# A helical minibinder on the surface of YfbR

One loop leucine stood out in this site, wedged among side chains from both ends of the binder. It belonged to the target, the 5'-deoxynucleotidase YfbR from Escherichia coli, and the binder was an 84-residue miniprotein with three helices. All structures and binding outcomes here were computed, and none was checked by experiment.

Target sequence: MKQSHFFAHLSRLKLINRWPLMRNVRTENVSEHSLQVAMVAHALAAIKNRKFGGNVNAERIALLAMYHDASEVLTGDLPTPVKYFNSQIAQEYKAIEKIAQQKLVDMVPEELRDIFAPLIDEHAYSDEEKSLVKQADALCAYLKCLEELAAGNNEFLLAKTRLEATLEARRSQEMDYFMEIFVPSFHLSLDEISQDSPL

Starting binder: GAREREVQEVEDYIIGQLERSKSILRGDDLGPSGDVELAAEIDRISTSLISNVKGFFRNNRAALLAPSEDDDKDKLAVFIFSFR

Backbone model:
């Protein structure tokens, strides 16, 4: 029985800091970001199903979100604008990303590979699944901006404004529900959210 | 001045990440089974990507050094605030 380094590699996601060129009151790593995206993606999928006539697999979407940045353990967190300013850079970056995803999948023991490969290989995601994961990812980035601004860190003001445009471009009924019901509490203290009737 | 240093720091950070990625994807120990072709492909693509990113910073240096009143068009701010 052959040993696998798959989980040792995944464990290193917590060593990759997000927002690395900005001052952070609290550092965020890729591992904790991925967990939050999984929670928010699950919520968006559940809201879509319960309130807006959707028929998506919310548990699968949570897993897709959990693994959506897994290949960053091999590539690092590369800035999006560099990727999109030059078509050659975009092609080369996507080729590297595909190689990283395949290397990570190849680390999974063969008897388990059919379970993990669709979570790691973004080509296995449907367009609707990708949309929900990308919406959750943008929401989590927006929530990070709200948290940093609430802690007095105004370096995140421009990032918040840019993410508002991203959220508008990715707008959906389930996102509107999330924004209306859950997001206002991000301006409140722990004492305030501990009250019996904030709604 | 200070903005020149910020632009250089951003470029150095990005190039450092790409060099680190190249090293990790290559690995130190190529197996006997044909990883040589994959290693060569990784080297080729990564070297080309690093060169093209350096070219982007070279070709856009003046624009990166000139702050814009419209923050959406300030290229340095775009790079700093687009890391997730």
């Amino acid at each position: 029985m052959k040993q696998s380094h798959f989980f040792a590699h995944l464990s290193r996601l917590k060593l990759i800091n997000r927002w690395p060129l900005m001052r952070n009151v609290r550092t965020e790593n890729v591992s904790e970001h991925s967990l939050q995206v999984a929670m928010v993606a699950h919520a968006l999928a559940a809201i879509k199903n319960r309130k807006f006539g959707g028929n998506v697999n919310a548990e699968r979407i949570a897993l897709l979100a959990m693994y959506h940045d897994a290949s960053e353990v091999l590539t690092g967190d590369l800035p999006t604008p560099v990727k999109y300013f030059n078509s050659q850079i975009a092609q080369e970056y996507k080729a590297i990303e595909k190689i990283a995803q395949q290397k990570l999948v190849d680390m999974v023991p063969e008897e388990l590979r059919d379970i993990f490969a669709p979570l790691i290989d973004e080509h296995a995601y449907s367009d609707e699944e990708k949309s929900l994961v990308k919406q959750a990812d943008a929401l989590c980035a927006y929530l990070k901006c709200l948290e940093e601004l609430a802690a007095g860190n105004n370096e995140f003001l421009l990032a918040k404004t840019r993410l508002e445009a991203t959220l508008e471009a990715r707008r959906s009924q389930e996102m509107d529900y999330f924004m209306e019901i859950f997001v206002p509490s991000f301006h409140l203290s722990l004492d305030e959210i501990s009250q019996d009737s904030p709604l | 001045g200070a903005r020149e240093r910020e632009v250089q720091e951003v470029e150095d950070y990005i190039i450092g990440q790409l060099e680190r990625s190249k090293s990790i994807l290559r690995g130190d120990d190529l197996g006997p089974s044909g990883d040589v072709e994959l290693a060569a492909e990784i080297d080729r693509i990564s070297t080309s990507l690093i060169s093209n990113v350096k070219g982007f910073f070279r070709n856009n240096r003046a624009a990166l050094l000139a702050p814009s009143e419209d923050d959406d068009k300030d290229k340095l701010a775009v790079f700093i605030f687009s890391f997730r």

That leucine, target L21, lay against binder V10, Y13, I80 and F83. Binder helix 1 continued across target L74 to P79, helix 2 followed the target's helical face from V82 to I99, and helix 3 reached target P81, L158 and R162. Each trial made one or more substitutions in the baseline, meaning the best binder up to that point.

## Helix 2 and the target's helical face

The first trial made the substitution F56R, and the predicted hold on the target became looser. Binder F56 had rested against target F85. The arginine still reached F85 and added target V82, but the pose shifted, separating binder V10 from target L21 and binder I14 from target P79. A charged group was probably a poor replacement for a ring on this nonpolar patch.

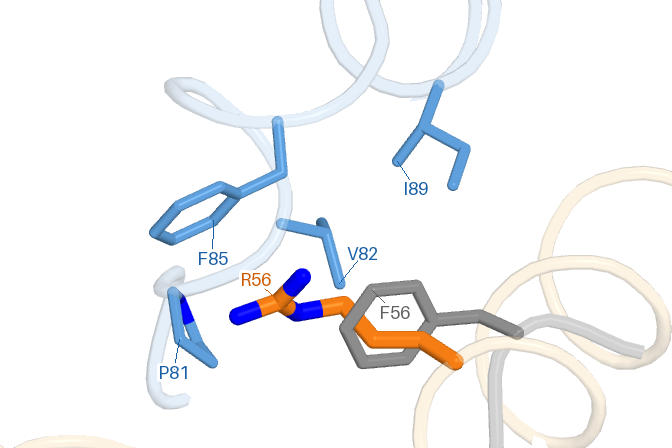
Binder F56R beside target P81, V82, F85 and I89, with the old side chain gray, the new one orange and target residues blue. The close-ups each come from a single predicted structure, whose polar contacts are dashed; only those that persist from model to model count as bonds in the text.

When the binder took on N52K, D74E and F81E, its modelled engagement was essentially preserved, and the baseline stayed. Binder K52 replaced a hydrogen bond to target E92 with a salt bridge. Position 81 left target M22, L158 and A159 for L163 and a salt bridge with R162, while binder residue 74 had no stable partner in either form. The new charge pairs may have merely offset the lost nonpolar contact.

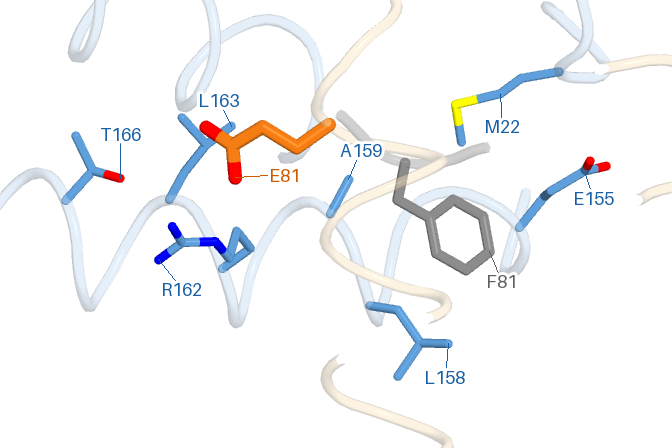
Binder F81E among target M22, L158, A159, R162 and L163.

## The binder's tail and the target loops

With F83W and R84Y, the computed complex remained about as strong as before, and neither was kept. Binder W83 retained target P20, L21 and P79, spread along D77 to P81, and hydrogen-bonded to the L78 backbone. Binder Y84 exchanged a backbone hydrogen bond to target R18 for contact with W19, A141 and L163. Covering more surface with larger rings brought no evident advantage.

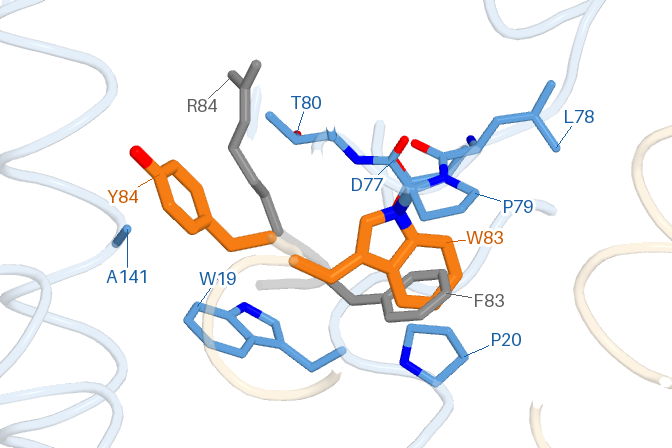
Binder F83W and R84Y with target W19, P20, D77 to T80 and A141.

Judged against the baseline, the variant with G16S, F83M and R84Q had a predicted hold neither firmer nor looser, and was set aside. Binder M83 kept target L21 and P79 but lost P20. Binder Q84 lay against target W19 and M22, hydrogen-bonding to the W19 backbone in place of R18. Binder position 16 made no lasting contact either way. The tail appeared to accept quite different chemistries.

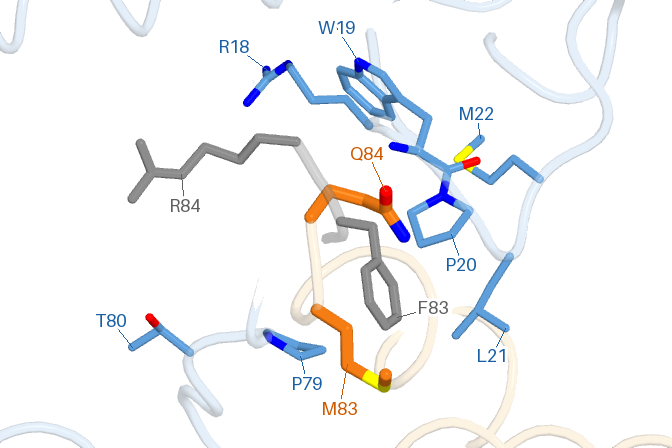
Binder R84Q and F83M near target R18 to M22, P79 and T80.

## Helices 1 and 3 along the nonpolar surface

The next trial paired L18R with L25Y, and the predicted hold became far looser. Binder L18 had touched target L78, and binder L25 had nestled among target L74, I96 and A100. The variant could not be placed reliably, so it offered no new contacts to interpret. Burying a charge or crowding a leucine-sized hollow could each have done the damage, but the pair did not separate them.

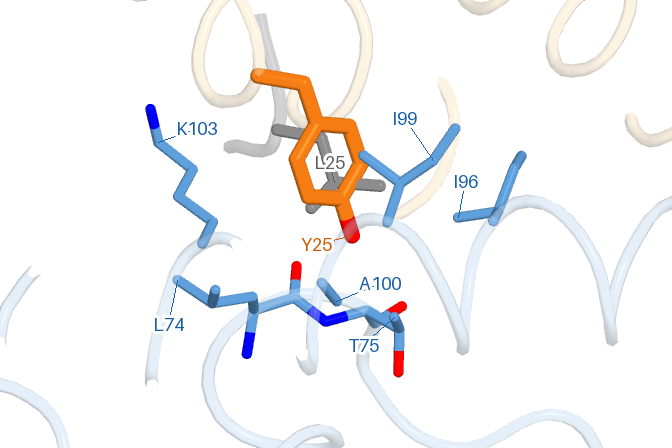
Binder L25Y with target L74, T75, I96, I99, A100 and K103.

With F81W alone, the binder's engagement was expected to be preserved, so the starting design remained the baseline. The tryptophan kept target M22 and traded L158 and A159 for E155, hydrogen-bonding to its backbone. As with the earlier glutamate, binder position 81 found other partners without a net gain.

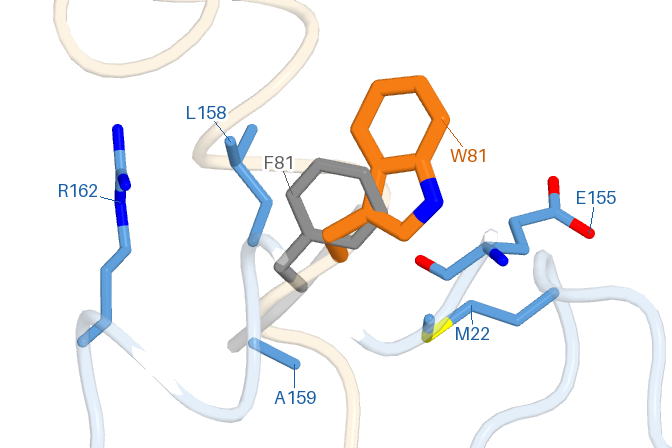
Binder F81W beside target M22, E155, L158, A159 and R162.

With D28L, D72E and F79L, the modelled complex strengthened, and this variant became the baseline. Binder D28 had lacked a regular partner, whereas L28 reached target L74, K103 and M107. Binder E72 gave up the aspartate's salt bridge with target R162 for a backbone hydrogen bond and touched target L158. Binder L79 kept target P81 and exchanged V82 and F85 for P79. Elsewhere, binder D29 paired with target K103. Extending the nonpolar face of helix 1 was an attractive explanation, although no substitution was tested alone.

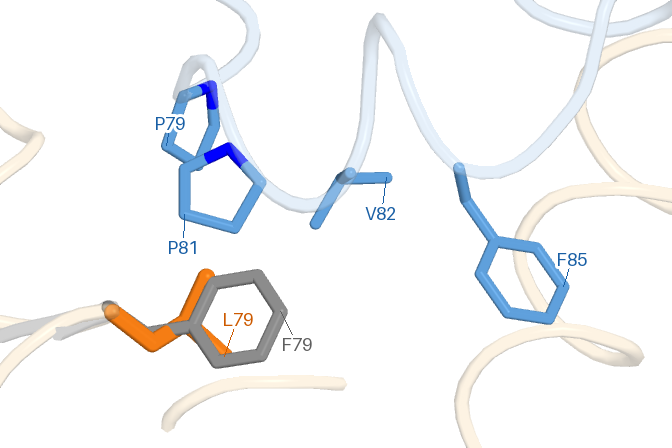
Binder F79L beside target P79, P81, V82 and F85.

Against this new baseline, the variant with S21I, L28Q and S48D had a looser predicted hold. Binder I21 touched target T75 and L78 but could not make the serine's hydrogen bond to the L74 backbone. Binder Q28 kept only target K103, losing L74 and M107. Binder D48 put a negative charge beside target E92, where serine had offered a hydrogen bond. Any of the three could have contributed, and all were dropped.

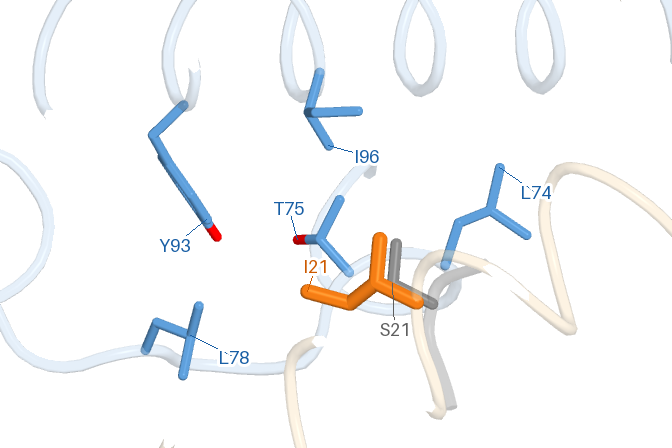
Binder S21I among target L74, T75, L78, Y93 and I96.

Next came Y13I, E72Q and S82I, whose computed effect was a looser hold, leaving the baseline in place. Binder Y13 had covered target P20 and L21, and the shorter isoleucine held neither. Binder Q72 lost the backbone hydrogen bond to target R162 and only grazed L158. Binder I82 added target L21 and a main-chain hydrogen bond with T80, apparently too little to compensate.

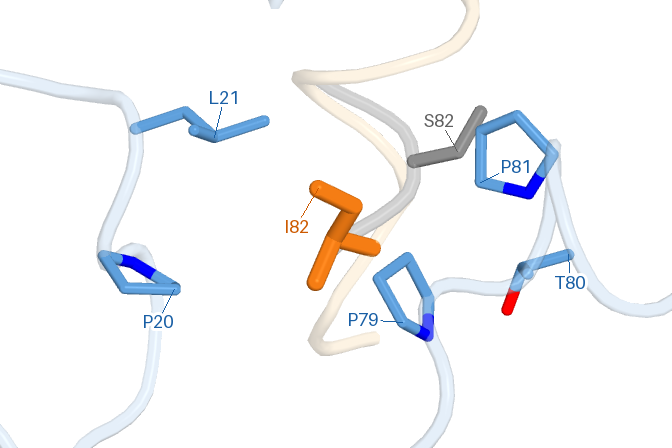
Binder S82I near target P20, L21, P79, T80 and P81.

Once the binder carried F81A and F83M, its predicted engagement was slightly enhanced, and both entered the baseline. Binder A81 retained target L158 and A159 while releasing M22. Binder M83 kept target P20, L21 and P79 and added D77. Neither ring seemed necessary. F83M had appeared in an earlier neutral combination, but with different companions, so the gain could not be assigned to either substitution.

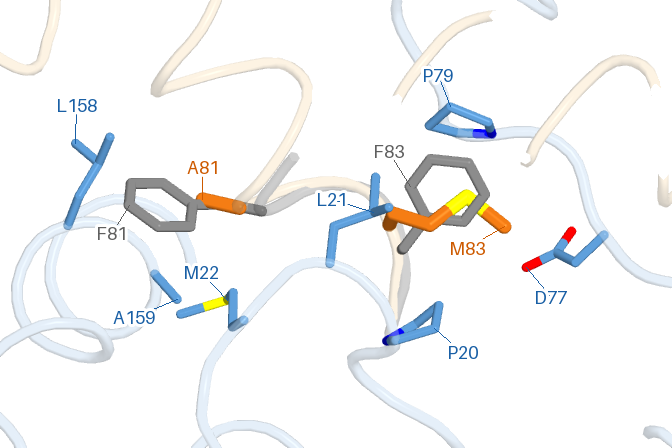
Binder F83M and F81A with target P20, L21, M22, D77, P79, L158 and A159.

## Around the rim of the interface

With E6R, the modelled complex held much as before, and the substitution was not retained. Binder E6 had made no persistent contact, while the arginine reached the backbone of target L21. A hydrogen bond from a long, flexible side chain at the rim competes with water, which may be why it counted for little.

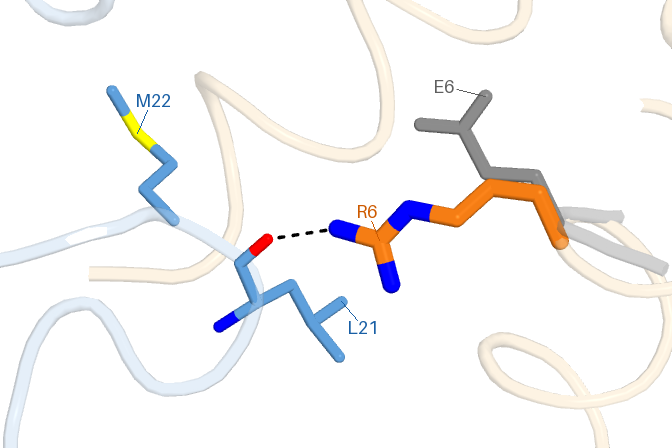
Binder E6R beside target L21 and M22.

Compared with the baseline, the R84Q variant's predicted hold was neither firmer nor looser, so arginine stayed. Both residues leaned on target W19 and made the same main-chain hydrogen bond with it. That bond requires no particular side chain, which probably helped the position tolerate the exchange.

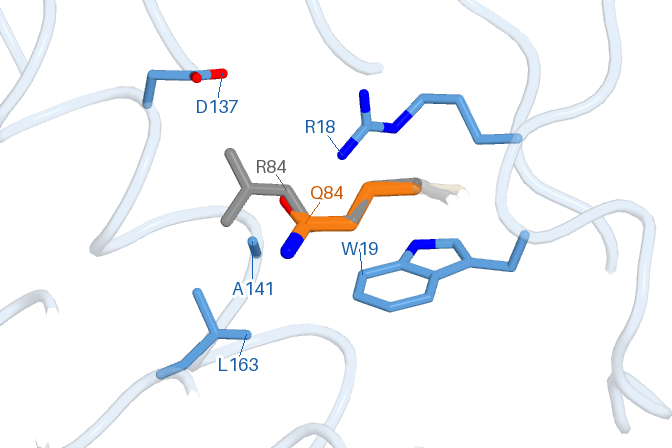
Binder R84Q among target R18, W19, D137, A141 and L163.

The substitution D29A made the predicted hold slightly tighter and was carried forward. Binder D29 had formed a salt bridge with target K103, which the alanine only brushed. Binder Q17 regained a hydrogen bond to the target D77 backbone, but that had also happened in the two preceding neutral trials. The contacts did not explain the gain, though alanine's preference for helices may have contributed.

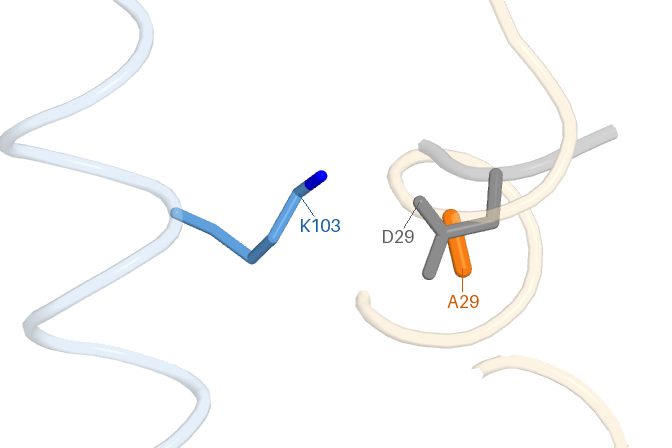
Binder D29A next to target K103.

When the binder took on I42V, its computed engagement was preserved, and the baseline kept isoleucine. Both side chains met target I99, and nothing else changed at the interface. The extra carbon of isoleucine seemed dispensable.

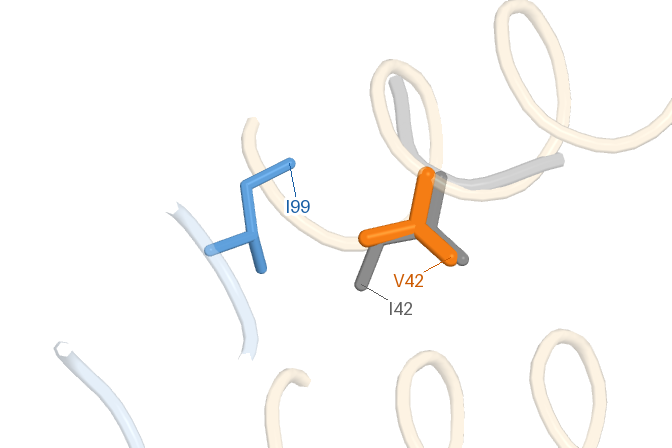
Binder I42V next to target I99.

With N59E and D71P, the complex was predicted to stay about as strong, and neither was adopted. Binder E59 settled against target F85, which the asparagine had only skimmed, and binder P71 met target L158 as the aspartate had. Fuller contact near the end of helix 2 brought no clear benefit in this pairing.

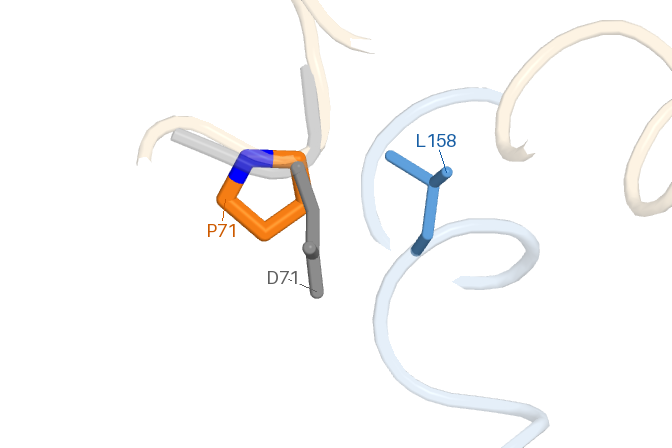
Binder D71P next to target L158.

Set against the baseline, the variant with S21T, P32D and A77P had much the same modelled hold and was not kept. Binder T21 preserved the hydrogen bond to the target L74 backbone and added one to that of T75. Binder residue 32 still had no settled partner, and binder residue 77 still just grazed target L158. Unlike the earlier isoleucine, threonine retained a hydroxyl, which may explain why it was tolerated.

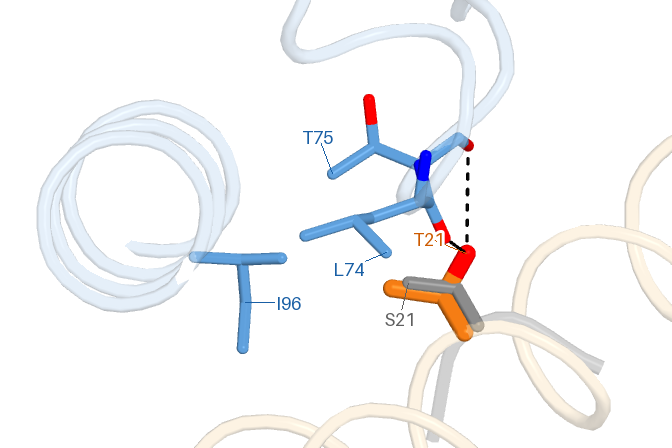
Binder S21T beside target L74, T75 and I96.

## The interface as a whole

The best design in the series was the baseline reached with D29A. It carried D28L, D29A, D72E, F79L, F81A and F83M, and its predicted interface was confident and far better than that of the start.

Final binder: GAREREVQEVEDYIIGQLERSKSILRGLALGPSGDVELAAEIDRISTSLISNVKGFFRNNRAALLAPSEDDEKDKLAVLIASMR

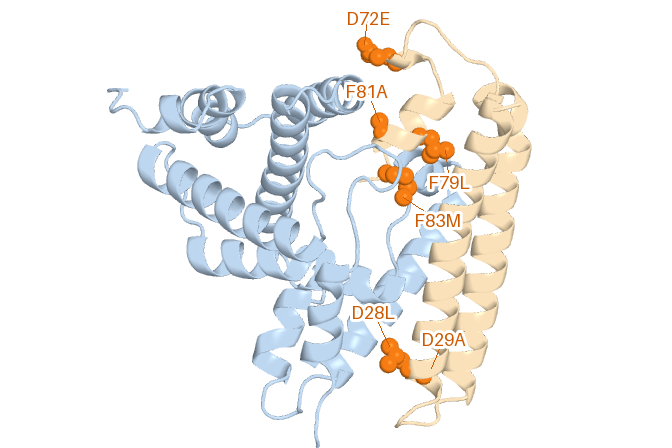
The whole final complex, with the target pale blue, the binder pale orange and side chains that differ from the start as orange spheres.

The predictions favored a long nonpolar face on binder helix 1, with Y13 over target P20 and L21, L18 on target L78, and L25 and L28 around target L74. Within that face, a small hydroxyl side chain at binder position 21 suited the target backbone. On helix 2, they favored binder F56 against target F85, aliphatic residues at 42, 45 and 49, and hydrogen-bond donors at 48 and 52 facing target E92. Modest nonpolar side chains sufficed at binder 79, 81 and 83, position 84 was permissive, and alanine was slightly preferred to aspartate at 29.

Many of these preferences rested on grouped substitutions or on contacts never varied. With that caution, the predictions argued against arginine at binder 56, arginine at 18 together with tyrosine at 25, and combinations that put an acid beside target E92 or stripped the nonpolar contacts of binder 13 or 28. They favored keeping the nonpolar surface covered with well-fitted side chains over adding larger rings to the tail or polar contacts at the rim.